Q: The target is an anti-sigma factor from Acidimicrobiia: MSEHPTAESGPPQRTVGLEIPAEFRFVSMARVAAASLAAELDPAIDDLEDLRVAVNELVGILVEAAEGGTILIRMWIEERTIHVSGRCLGEWAPTEPDQLARRILDATVDHHEIGDGAFRMLTHLSAE

The starting nanobody, numbered sequentially along its chain, is: QVQLVESGGGLVQAGGSLRLSCAASGFTVGNYNMAWYRQAPGKEREWVAAIIWGIDYTKYADSVKGRFTISRDNAKNTVYLQMNSLKPEDTAVYYCYVGGTPGYWGQGTQVTVSA

This is the structural model for those sequences.
């Protein structure tokens, strides 16, 4: 008898996942992973830099909100759009991005949502 | 106690340059997003430039791109705005801002660009 998880409508098969401690010094690992995945599309340099900034902000907000534990991060590409999501796996305090963080995110990605110990973002990666 | 003190404003002729400084205390500038905003008389306060925590990255409003440069000196705990090729439209009170919950504003420094 074999058991396997319930199939679900989720990210495409090229999904990258990582768990990091909820500490600021590990945010760079999420940035590197996102940039590495995006690089497979040979994106415009400005889009890659904007992606690094957005991941830095969103993961940083979760680290600030977390009360210990780890952050689960998943990322994948659909056509030329990169998706990144994150969530706190432990306890978290409500924290909203301030006005500057919101402006930075609006300027760097096509869509973002953050709240309830989680975030989602997506952005188009223009060809070089 | 978080404090932001702007300086370097003044009167300058069009085409000239000014360097604004924002001396910070009560926090380390490299650990927070920092920005410059400006407000001209009769207009809403608008964002000008930002420098991002944790990485060496900057963003600019389209109206100042190529003319203004934001930078940070962590040793002096200070953020700068180098303003070149100034235009009368740049006339405003310039404010330093540190992001956070809550964020904090400086008191502002007046920049006046004469034709």

A: Every structure and binding effect here is predicted, and none is measured.

Q: How does the binder swap Y97E affect complex formation?

A: Complex formation is predicted to be disfavoured. In CDR3, tyrosine hydrogen-bonds to target Q99 and rests against Q99 and L100. Glutamate trades these contacts for a salt bridge with target R103, which also shifts from binder W47 to Y37. The charge pair apparently cannot replace the lost packing.

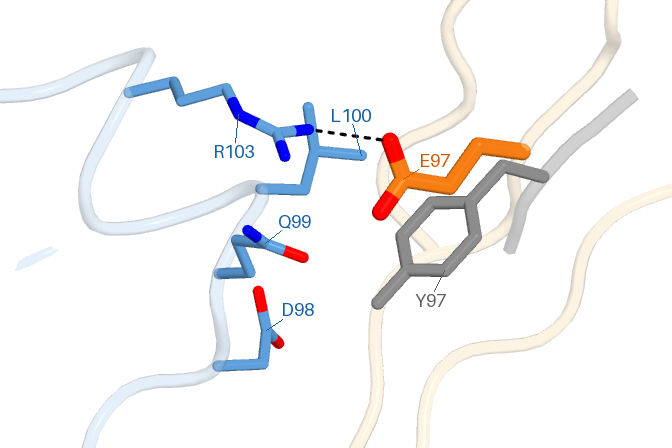
Y97E near target Q99, L100 and R103, with the old side chain gray, the new one orange and target residues blue. Dashes in these pictures mark polar contacts in a single prediction; the text counts only contacts that most of the models share.

Q: Does I52Y+W53Y lose affinity?

A: Yes, predicted affinity drops. In CDR2, Y52 keeps isoleucine's contacts with target V53 and I104. W53 lies against target F24, V27 and N56 and hydrogen-bonds to N56 and E57, whereas Y53 only grazes F24 and N56. Either swap could be responsible.

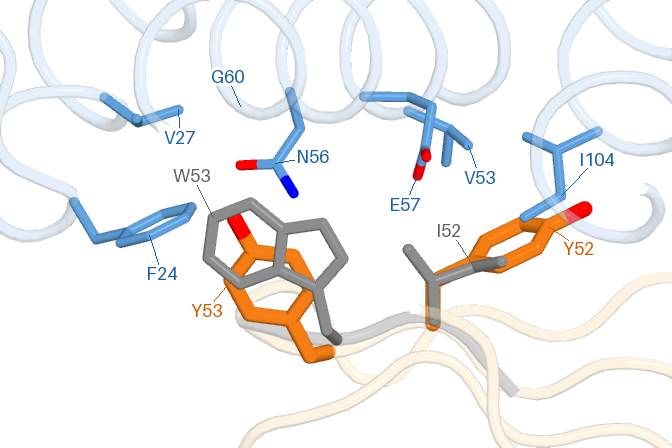
I52Y+W53Y with target F24, V53, N56, E57 and I104.

Q: Does W53H leave binding unchanged?

A: Yes, modelled binding is about the same. Histidine retains only a faint contact with target N56, so tryptophan's many contacts seem to add little net benefit.

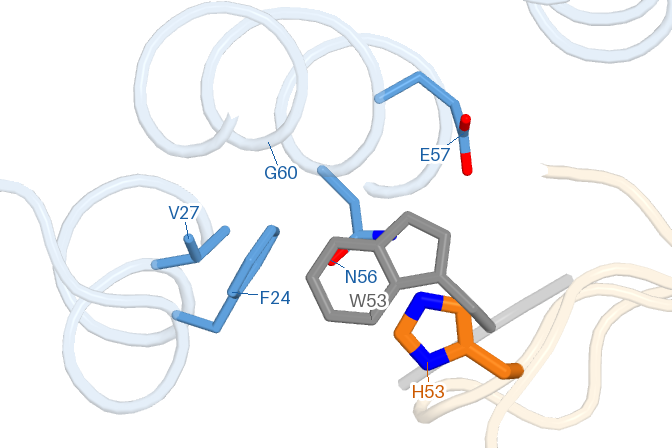
W53H with target F24, V27, N56 and E57.

Q: Briefly: G99Y and binding?

A: It severely impairs predicted binding. This CDR3 glycine just brushes target D98 and L100, and the tyrosine variant cannot be placed reliably on the target. There may be no room for a ring, or the loop may need glycine's flexibility.

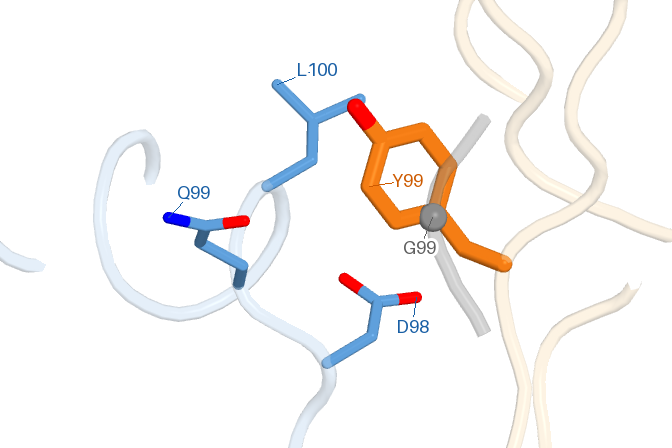
G99Y with target D98, Q99 and L100.

Q: I need a binder at least as good as the best design so far. Does Y97L clear that bar?

A: Yes, it is predicted to match the starting design, which stays in place. Leucine gives up the contacts with target Q99 but still meets L100. Together with Y97E, this suggests that nonpolar packing matters more here than the hydrogen bond.

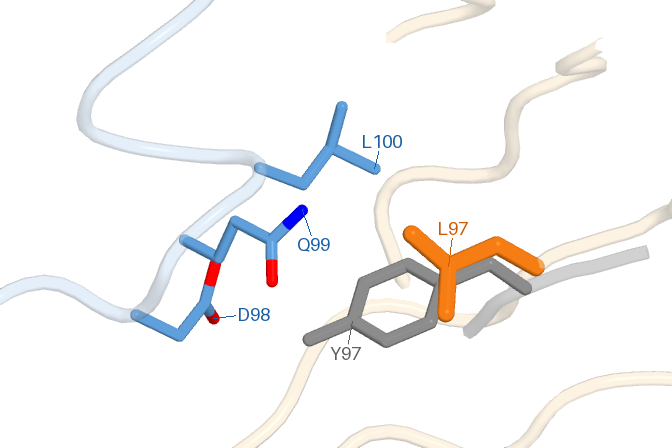
Y97L with target D98, Q99 and L100.

Q: What does I52M+W53Y do to affinity?

A: Computed affinity holds steady. Methionine keeps target V53 and I104 and reaches E57, while Y53 again makes little contact and binder N33 loses target I104. Since the earlier pair also contains W53Y, its setback points to Y52, perhaps too bulky or rigid.

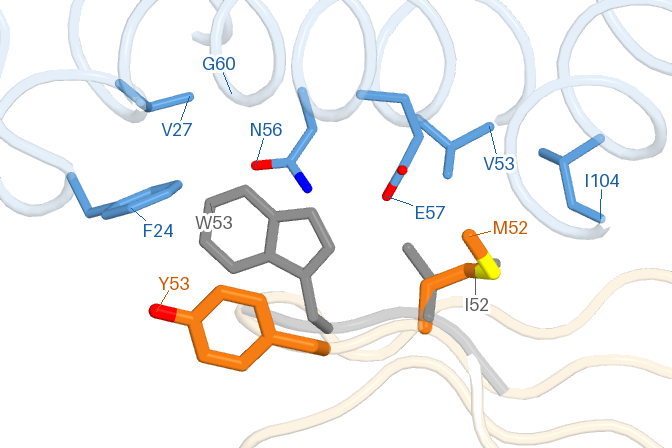
I52M+W53Y with target F24, V53, N56, E57 and I104.

Q: What is the outcome of N33D+I55M for complex formation?

A: It is predicted to be favoured, making this the best design so far. In CDR2, M55 keeps target R31 and V53 and adds R52 and N56. In CDR1, D33 still rests on target L100 and I104, but a hydrogen bond to E57 gives way to a close pairing of like charges. Binder W53 also loses its bond to E57, while Y97 gains packing and a hydrogen bond with target D98. Methionine's reach may help, but this step cannot separate the swaps.

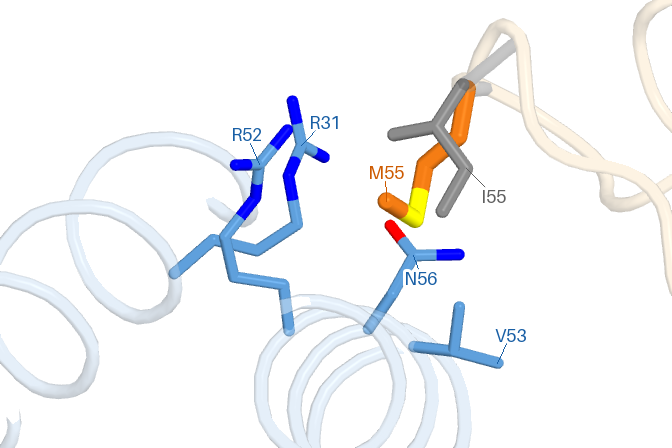
I55M with target R31, R52, V53 and N56.

Q: Does adding G100N cost affinity?

A: No, predicted affinity is preserved. The CDR3 glycine's backbone hydrogen bond to target D98 gives way to glancing contacts with E64 and D98, so that bond looks dispensable. G100 stays.

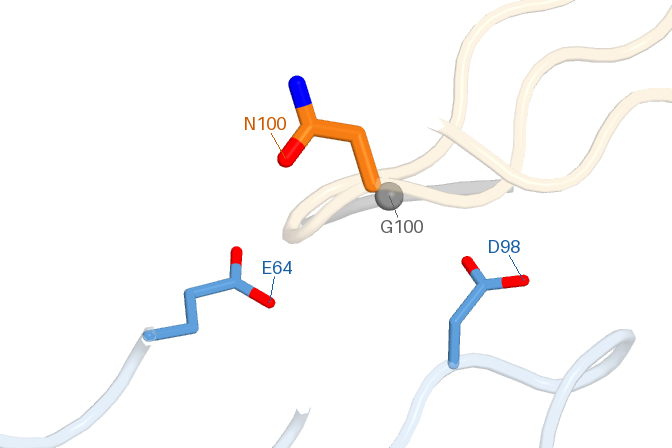
G100N with target E64 and D98.

Q: Is binding unchanged with D33R?

A: No, modelled binding goes down. Arginine forms salt bridges with target E57 and D98 and keeps L100, but exchanges I104 for A101. Binder Y97 also loses its hold on target D98. Those losses may outweigh the attractive charges.

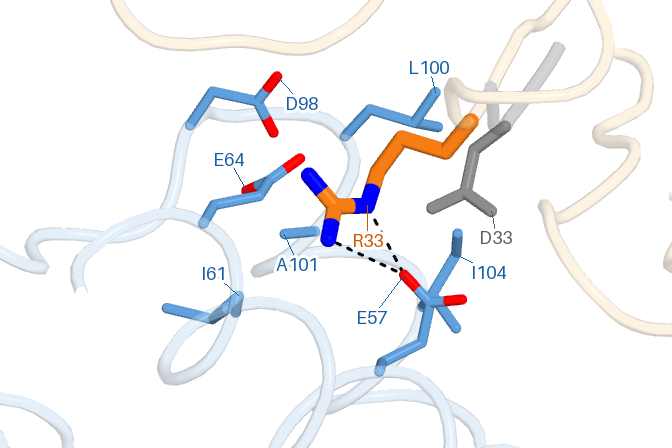
D33R with target E57, D98, L100, A101 and I104.

Q: In short, W53R and binding?

A: It improves predicted binding and is carried forward. Arginine gives up packing against target V27 and N56, but keeps F24 and the backbone hydrogen bond to N56. Its long, positively charged side chain also forms a salt bridge with target E64, the likely source of the gain.

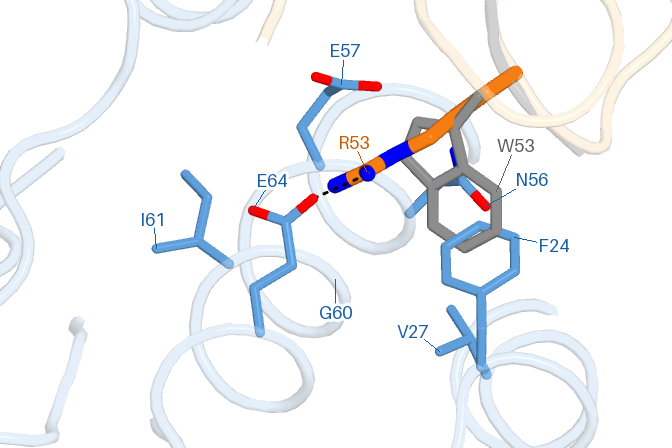
W53R with target F24, V27, N56 and E64.

Q: Is M34F+R53I at least as good as the best design so far?

A: No, it is predicted to fall far short. I53 loses target F24, the E64 salt bridge and the N56 hydrogen bond. Binder position 34, in CDR1, hardly reaches target L100 with either side chain. Losing arginine plausibly hurts, though phenylalanine might also disturb the nanobody's own packing.

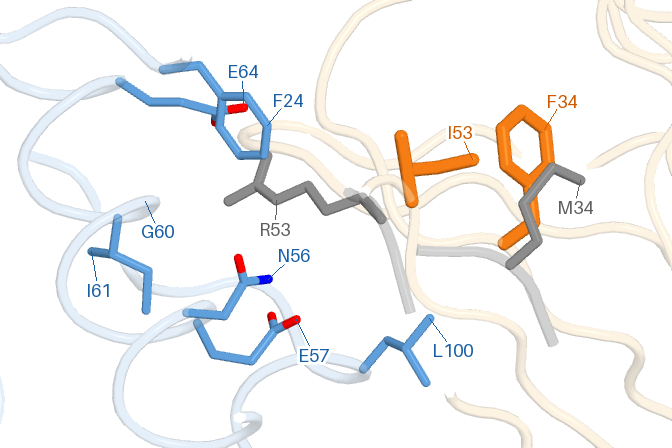
M34F+R53I with target F24, N56, E64 and L100.

Q: What does D33H do to affinity?

A: It lowers computed affinity sharply. Histidine keeps target L100 and I104 and replaces the like-charge pairing with a hydrogen bond and packing against E57. Binder R53 loses target F24, but the contacts do not explain so large a drop.

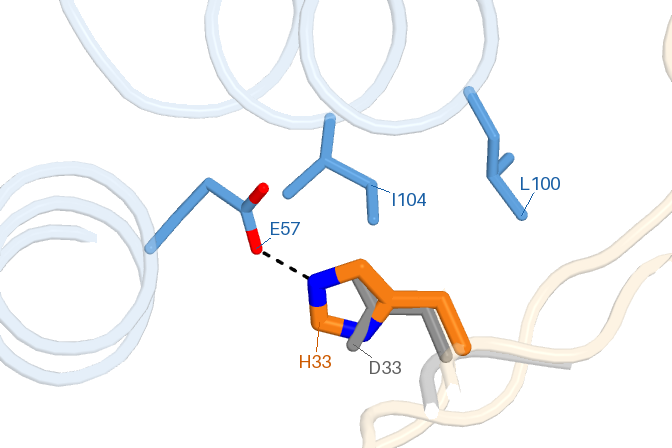
D33H with target E57, L100 and I104.

Q: How does complex formation fare with M55W+Y97W?

A: It is predicted to be strongly disfavoured. W55 touches the same target residues as methionine, and W97 keeps tyrosine's packing without its hydrogen bonds to target D98 and Q99. Target L100 shifts from binder A35 to A50. Bulk at either site may unsettle the fit, but neither swap is tested alone.

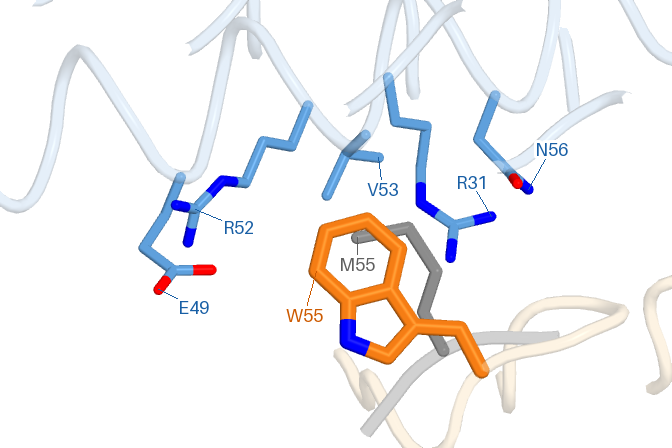
M55W with target R31, R52, V53 and N56.

Q: Does the I52L variant lose affinity?

A: No, affinity is expected to hold. Leucine keeps target I104 and picks up V53, while binder G54 gains a backbone hydrogen bond to target R31. These additions bring no clear benefit, so I52 stays.

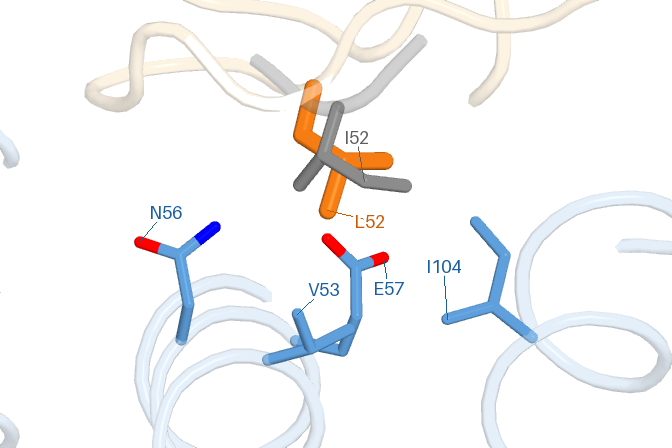
I52L with target V53 and I104.

Q: Does D33S+M55I leave binding as it is?

A: No, predicted binding weakens. Serine hydrogen-bonds to target E57 but loses L100 and I104, while isoleucine keeps target R31, V53 and N56 but loses R52. Reduced packing at either position could account for it.

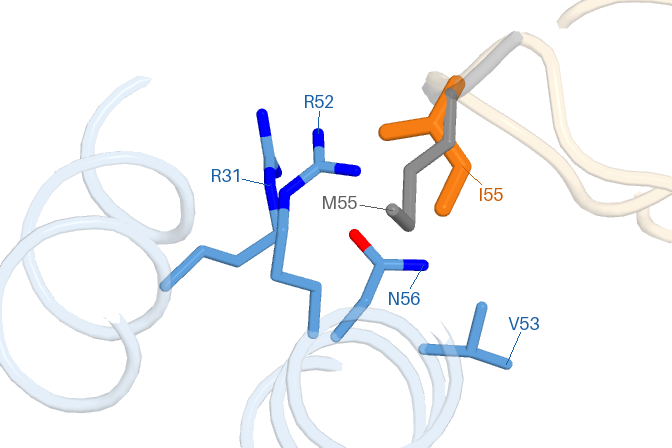
M55I with target R31, R52, V53 and N56.

Q: Briefly: Y57S and binding?

A: It improves modelled binding and is kept. In CDR2, tyrosine hydrogen-bonds to target D50 and leans on V53, whereas serine bonds to target E49. Binder A50 now meets target I104, and binder K59 meets target T108, suggesting that the smaller side chain lets this region settle closer.

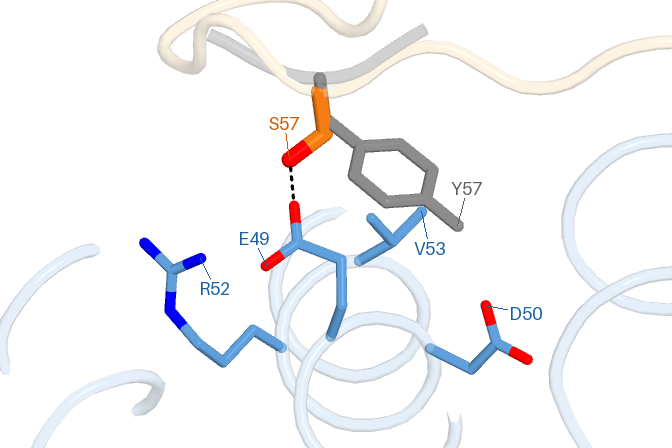
Y57S with target E49, D50 and V53.

Q: Which design is best overall?

A: N33D+W53R+I55M+Y57S, which has a confidently modelled interface and is predicted to bind far better than the start: QVQLVESGGGLVQAGGSLRLSCAASGFTVGNYDMAWYRQAPGKEREWVAAIIRGMDSTKYADSVKGRFTISRDNAKNTVYLQMNSLKPEDTAVYYCYVGGTPGYWGQGTQVTVSA

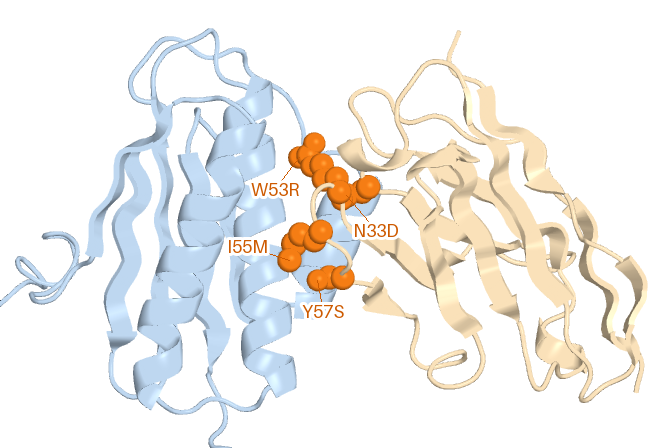
The whole final complex, with the target pale blue, the binder pale orange and the side chains changed by N33D+W53R+I55M+Y57S as orange spheres.

Q: What does this target want from a binder?

A: The predictions favour covering the target's helical V53, L100 and I104 while pairing with nearby acidic residues. In CDR2, that means a nonaromatic, hydrophobic side chain at 52, arginine at 53 reaching target E64, and a small, polar serine at 57 bonding to target E49. Binder K59 bridges to target D50, though no swap tests it.

They also favour flexible methionine at binder position 55 together with aspartate at 33, which lies against target L100 and I104. Binder position 97 suits tyrosine or leucine against L100, and 99 is best left as glycine.

In the binder, they argue against tyrosine at 52 or 99, glutamate at 97, and the pairs M34F+R53I, M55W+Y97W and D33S+M55I. Arginine and histidine at 33 are disfavoured too, however well they seem to complement target E57.